# Nanobody design against a Lachnospiraceae amidohydrolase family protein

Target, an amidohydrolase family protein from Lachnospiraceae (possibly one domain of it): MFWKICEIAAEVSLPLQCHTGMGQVIDTNILQLNNVIKNNPETKFVLLHCGFPWVDDLFSIVDGYPNLYPDLTWLPILSYTASKRVMHQLIEMSQIDKICWGCDTWTVEESYGSLLEFRFSLCSVLREKIEDGYLSVNNAKDIIDKILFDNAGKIYV

Starting nanobody, numbered sequentially along the chain: EVQLQASGGGLVQAGGSLRLSCAASRSIEDSFFTGWYRQAPGKQRELVASILLFDDPVYPDSVKGRFAISRDNAENTVYLQMNSLKPEDTAVYYCNTALFGSKEFWGQGTQVTVSS

Folding the sequences together gives this model.
Amino acid sequence: MFWKICEIAAEVSLPLQCHTGMGQVIDTNILQLNNVIKNNPETKFVLLHCGFPWVDDLFSIVDGYPNLYPDLTWLPILSYTASKRVMHQLIEMSQIDKICWGCDTWTVEESYGSLLEFRFSLCSVLREKIEDGYLSVNNAKDIIDKILFDNAGKIYV
Amino acid sequence: EVQLQASGGGLVQAGGSLRLSCAASRSIEDSFFTGWYRQAPGKQRELVASILLFDDPVYPDSVKGRFAISRDNAENTVYLQMNSLKPEDTAVYYCNTALFGSKEFWGQGTQVTVSS
Repeated sequence: MFWKICEIAAEVSLPLQCHTGMGQVIDTNILQLNNVIKNNPETKFVLLHCGFPWVDDLFSIVDGYPNLYPDLTWLPILSYTASKRVMHQLIEMSQIDKICWGCDTWTVEESYGSLLEFRFSLCSVLREKIEDGYLSVNNAKDIIDKILFDNAGKIYV
Repeated sequence: EVQLQASGGGLVQAGGSLRLSCAASRSIEDSFFTGWYRQAPGKQRELVASILLFDDPVYPDSVKGRFAISRDNAENTVYLQMNSLKPEDTAVYYCNTALFGSKEFWGQGTQVTVSS
């Protein structure tokens, strides 16, 4: 069932968007997808909501699979604290090139609202890391450009 | 294409103030970065003030509390207010703005000289 969908997505070079977590469906946590991801390396997996509330599942596998793309569009709206934690840790794990924004919005109003919340949490994370000396301002400029511009172009050909 | 024109430099005594201006040829409201850099002779260019994604400004410790960056979107102008100037602040000051897609634009620079 799922394997055929993964094969078709790989053949047409389109990412497979996966709603993960969200608390209402227990079997939507990211680790339930491990075998599917492992066995379909040519398929790009966009992990919507980063598996919230089980965001630790993301950290356990994101480094091991080049075809995983956490989407942070709605995470700041779901939890400001979780969004900052995920951003902090993905930066520290050198996983910035995989971060995607904007994959789960349908209207101009939704896009604008999610951008405002994402901007607030991202700027807070970047300011903290600049003040701590972990990042330069030039590093932060590159991170912003990747997350909000470059990564989407590489994921969605 | 964005052209940036920096102005407002000059000679000032230590403890004095200057306000630098950076006028953009077009609206820069959609830029994600605006900053001021400086370069003293024989030294590398260094950041002295920045705004990322329209958030609160960031400053290095060497100028924190003395310098203030601001934007006037109606005038397409970025400012750097420099107070309590020291001889060590003597440099050419450059404004910079960044648009998505790794597009950066630099002003020509304006000389600031602080006499002791």

Every structure here is a prediction, and every statement about binding is inferred from those structures rather than measured.

1. The first mutant carries G101M in the binder's CDR3, where the backbone of G101 hydrogen-bonds to target D145. Predicted affinity is compromised, and the starting design remains the running best. The mutant cannot be placed on the target with confidence, so its contacts are unknown. Glycine allows close approach and unusual backbone angles, and methionine may deny the loop one or both.

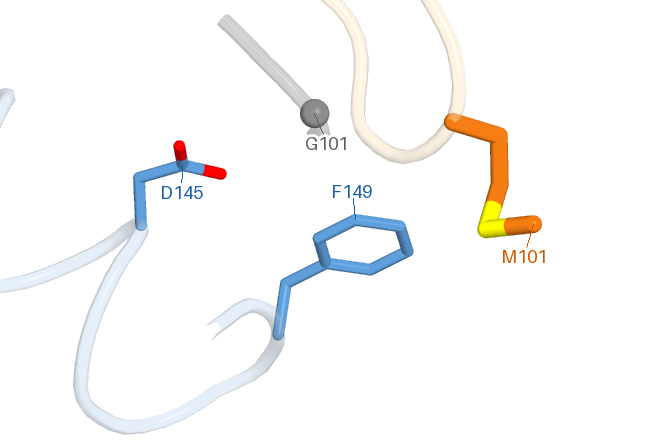
G101M laid onto the earlier design's pose near target D145 and F149, with the old side chain in gray, the new one in orange and target residues in blue. Each close-up shows one of several predicted models, with close polar atoms joined by dashes; a bond that most other predictions lack is treated as absent in the text.

2. L53M changes a CDR2 leucine that rests against target R119, C123 and I144. The predicted change in binding is probably a decrease, and leucine stays. No reliable pose emerges. Both side chains are hydrophobic, so any loss may come from shape, with branched leucine filling this spot better than the longer, more flexible methionine.

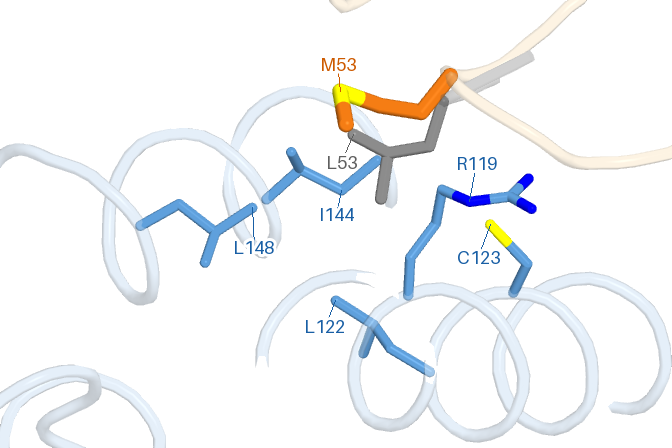
L53M laid onto the earlier design's pose, among target R119, L122, C123, I144 and L148.

3. This mutant combines F33Q, D56E and E104Q. In the binder, F33 of CDR1 lies against target V137 and K141, D56 of CDR2 grazes target R127, and E104 of CDR3 forms a salt bridge with target K141. Modelled engagement of the target wanes sharply, and none of the three is kept. The binding mode becomes uncertain. Removing both an aromatic ring and a negative charge from around that lysine could be costly, but the substitutions cannot be judged separately here.

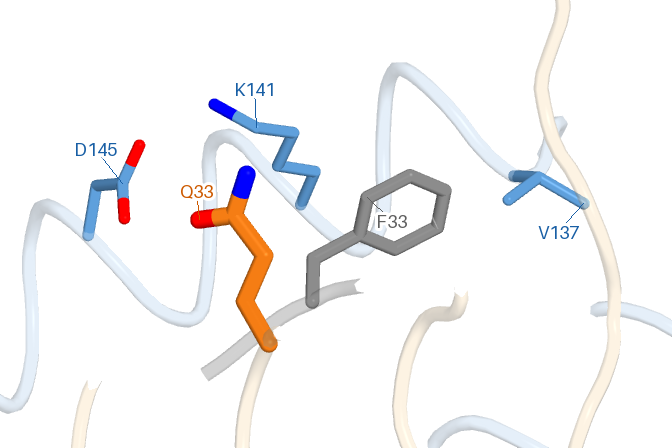
F33Q with target V137, K141 and D145.

4. S31A removes a hydroxyl from a CDR1 residue that has no steady contact with the target. Predicted binding is better than that of the running best, and the mutant takes its place. A31 makes no consistent contact either, so the interface does not explain the gain. An effect on the loop that presents binder F32 and F33 is one possibility.

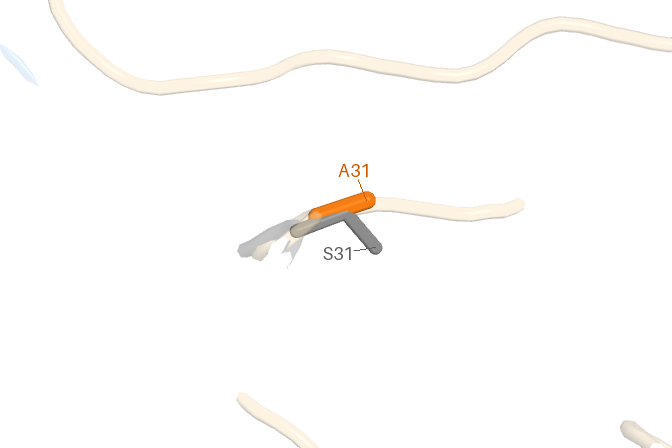
S31A, with no target residue close enough to be drawn.

5. F54H and F100V replace two binder phenylalanines. F54 in CDR2 only brushes target R119, while F100 in CDR3 sits against target I144, D145, L148 and F149. Set against the running best, the mutant is predicted to bind far more weakly, and it is dropped. It has no dependable pose. Valine probably covers too little of the largely hydrophobic patch under F100, although the more polar histidine at 54 may contribute.

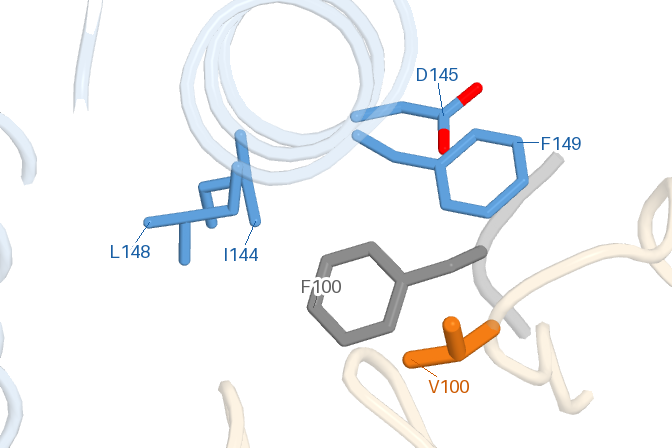
F100V laid onto the earlier design's pose, beside target I144, D145, L148 and F149.

6. S102L and E104Q both fall in CDR3. Binder S102 hydrogen-bonds to target D145 through its backbone and its side chain, and E104 pairs with target K141. The prediction marks this as a far worse binder, so the running best stands. The model settles on no clear complex. Leucine cannot replace the hydroxyl's hydrogen bond and glutamine cannot form a salt bridge, so either substitution could leave a target charge poorly satisfied.

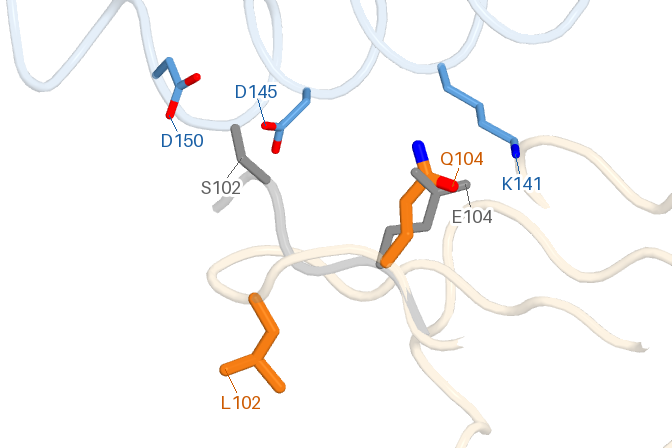
E104Q and S102L laid onto the earlier design's pose, near target K141, D145 and D150.

7. The next mutant carries D55A, N96Y and F100P. Binder D55 touches target C123 and forms a salt bridge with R127, binder N96 hydrogen-bonds to target K141, and F100 covers the patch around target L148 and F149. Predicted affinity is severely compromised, and all three are discarded. No trustworthy pose is available. Proline removes the ring at 100 and constrains the backbone next to G101, while tyrosine may be too bulky at 96, but no single cause can be picked out.

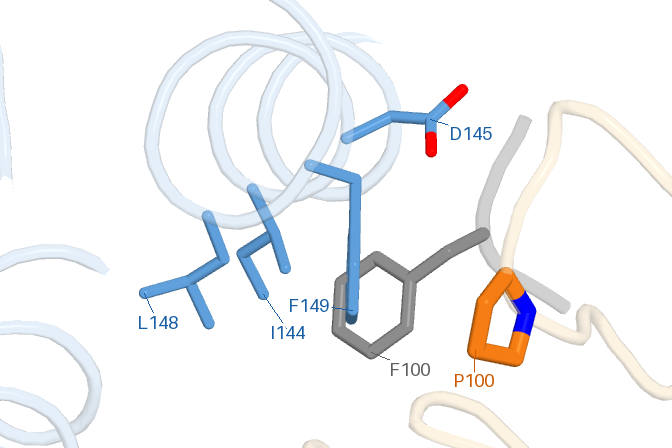
F100P with target I144, D145, L148 and F149.

8. F33L is made alone, at the CDR1 ring that lies against target V137 and K141. The computed change in binding is a large decrease, and phenylalanine stays. The mutant's position on the target is unresolved. Since leucine is also hydrophobic, the position appears to need the ring's size or flat face, perhaps to support the lysine side chain. The same requirement would fit the earlier mutant containing F33Q.

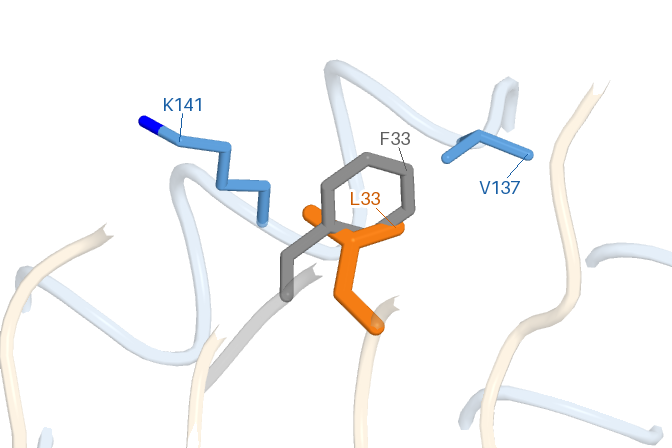
F33L with target V137 and K141.

9. F54W, D55Q and D56F change consecutive residues of CDR2. Binder F54 skims target R119, D55 contacts target C123 and pairs with R127, and D56 has no steady partner in the running best. Modelled engagement of the target intensifies, and this mutant becomes the running best. W54 now packs against target R119, which binder L53 no longer touches. Q55 lies against target F120 and C123, and F56 against target R127. Aromatic rings stack well on arginine, and the broader packing plausibly outweighs the lost salt bridge, though the credit belongs to the three substitutions together.

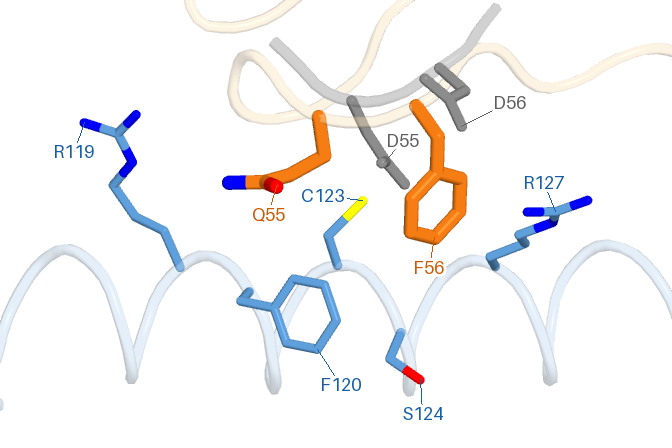
D55Q and D56F with target R119, F120, C123, S124 and R127.

10. This mutant combines F56L, N96W and L99V. Binder F56 rests on target R127, while in CDR3 N96 hydrogen-bonds to target K141 and L99 has only a glancing contact with target D145. Predicted binding is far worse than that of the running best, which is retained. The new contacts cannot be read with confidence. Losing the ring at 56 may matter, as may crowding at 96, where both large aromatics have now appeared in poorly rated mutants, though never alone.

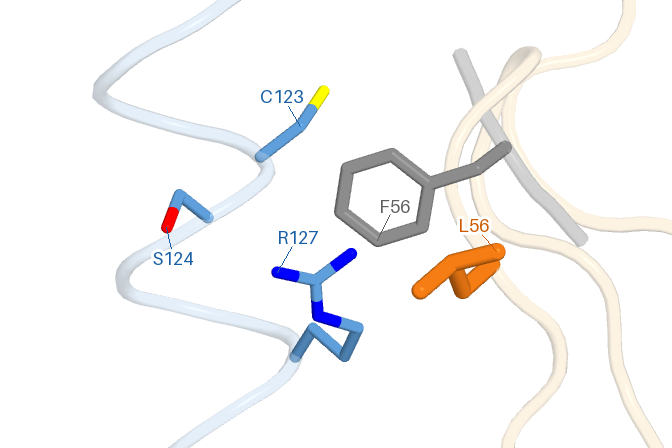
F56L with target C123, S124 and R127.

11. P57Q replaces a CDR2 proline that makes no lasting contact with the target. The mutant and the running best are predicted to bind about the same, so the substitution is not carried forward. Q57 also finds no steady partner. Binder framework residue Y37 gains a hydrogen bond to target N138, without an evident benefit. The loop apparently does not depend on proline's rigidity here.

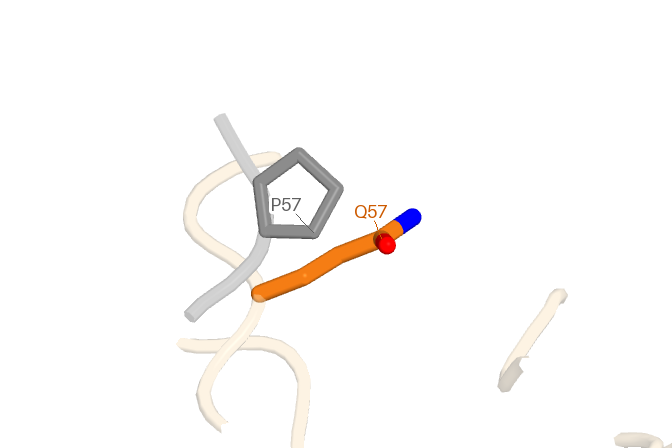
P57Q, with no target residue near enough to be drawn.

12. V58K and S102R add positive charge to CDR2 and CDR3. Binder V58 lies against target R127, and S102 hydrogen-bonds to target D145. The prediction marks this as a better binder, and it becomes the running best. K58 forms a salt bridge with target E131. R102 forms salt bridges with target D142 and D150, packs against D145 and keeps the backbone hydrogen bond to it, although it also comes close to the like charge of target K146. Elsewhere, binder F56 gains a backbone hydrogen bond to target R127 and binder A98 meets target K141. In the framework, Y37 loses its hydrogen bond to target K141 and L47 its contact with target V137. Pairing with the target's acidic side chains is the likely source of the gain, but neither substitution is tested alone.

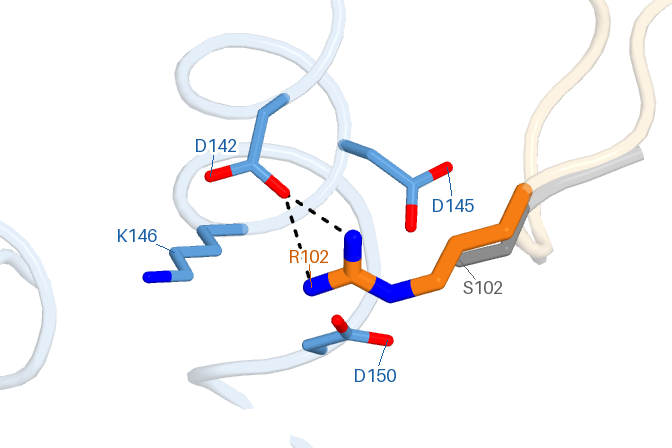
S102R with target D142, D145, K146 and D150.

13. E29D shortens an acidic CDR1 side chain that has no steady target contact. Predicted affinity is heavily compromised, and glutamate stays. No convincing pose is found, and the contacts offer no explanation. The shorter side chain might alter the shape of CDR1.

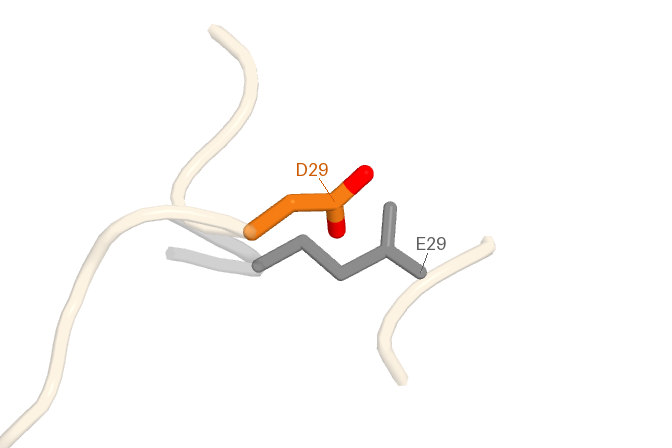
E29D laid onto the earlier design's pose, with no target residue close enough to be drawn.

14. E29D is combined with L53M and G101R. Binder E29 has no regular partner, L53 now sits against target L122, C123 and I144, and the G101 backbone bonds to target D145. The computed change in binding is a steep decrease, leaving the running best in place. The mutant lacks a reliable pose. E29D alone is enough for a large predicted loss, so this result says little about the other two substitutions.

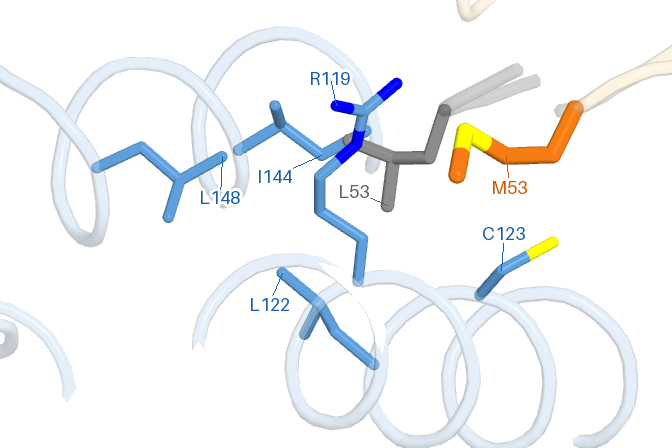
L53M with target R119, L122, C123, I144 and L148.

15. This mutant carries E29D, P57L and G101R. Binder E29 has no steady contact, P57 just reaches target R127, and G101 makes its backbone hydrogen bond to target D145. Modelled engagement falls away sharply, and the substitutions are not kept. The complex again cannot be placed with confidence. E29D could account for the result. A need for glycine at 101 fits both the methionine and arginine mutants, but only G101M tests it directly.

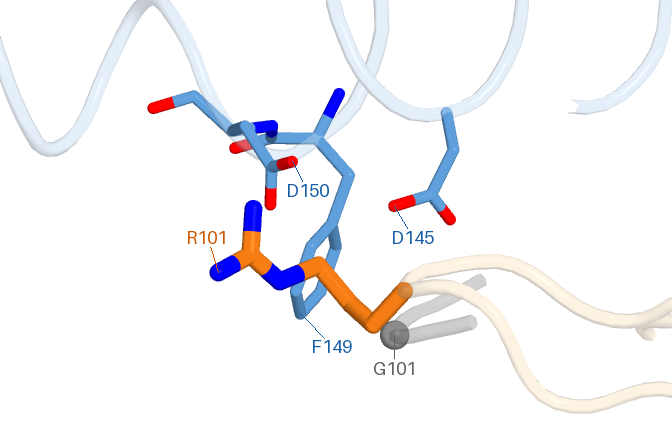
G101R laid onto the earlier design's pose, near target D145, F149 and D150.

The best design overall is mutant 12, which carries S31A, F54W, D55Q, D56F, V58K and S102R. It is predicted to bind far better than the starting design, and its modelled interface is moderately confident.

Final sequence: EVQLQASGGGLVQAGGSLRLSCAASRSIEDAFFTGWYRQAPGKQRELVASILLWQFPKYPDSVKGRFAISRDNAENTVYLQMNSLKPEDTAVYYCNTALFGRKEFWGQGTQVTVSS

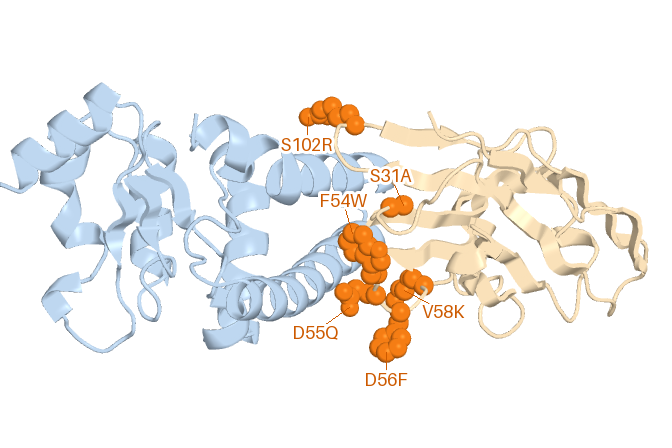
The whole final complex, with the target in pale blue, the binder in pale orange and the side chains that differ from the start as orange spheres.

The predictions favor a binder that covers the hydrophobic parts of this helical site and pairs with the charges around them. Binder F32 and F33 lie along target K141, reaching I144 and V137 respectively, and F33 appears to need its ring. Binder L52 and L53 cover target C123 and I144, and F100 covers target L148 and F149. Across target R119, F120 and R127, the favored CDR2 combination is W54, Q55 and F56, with aromatic or neutral polar side chains in place of the original aspartates.

Among the polar contacts, the favored design meets target K141 with a small hydrogen-bonding side chain at binder 96 and an acidic one at 104, and target D145 with the backbone of G101 and R102. Long basic side chains at binder 58 and 102, favored as a pair, reach target E131, D142 and D150.

The predictions argue against leucine at binder 33, methionine at 101 and probably methionine at 53. Shrinking F100, enlarging N96 and neutralizing E104 also look unfavorable, though these are seen only in combinations. Binder positions without steady target contacts deserve care too: alanine is favored at 31 and glutamine is tolerated at 57, but even the conservative E29D brings a large predicted loss.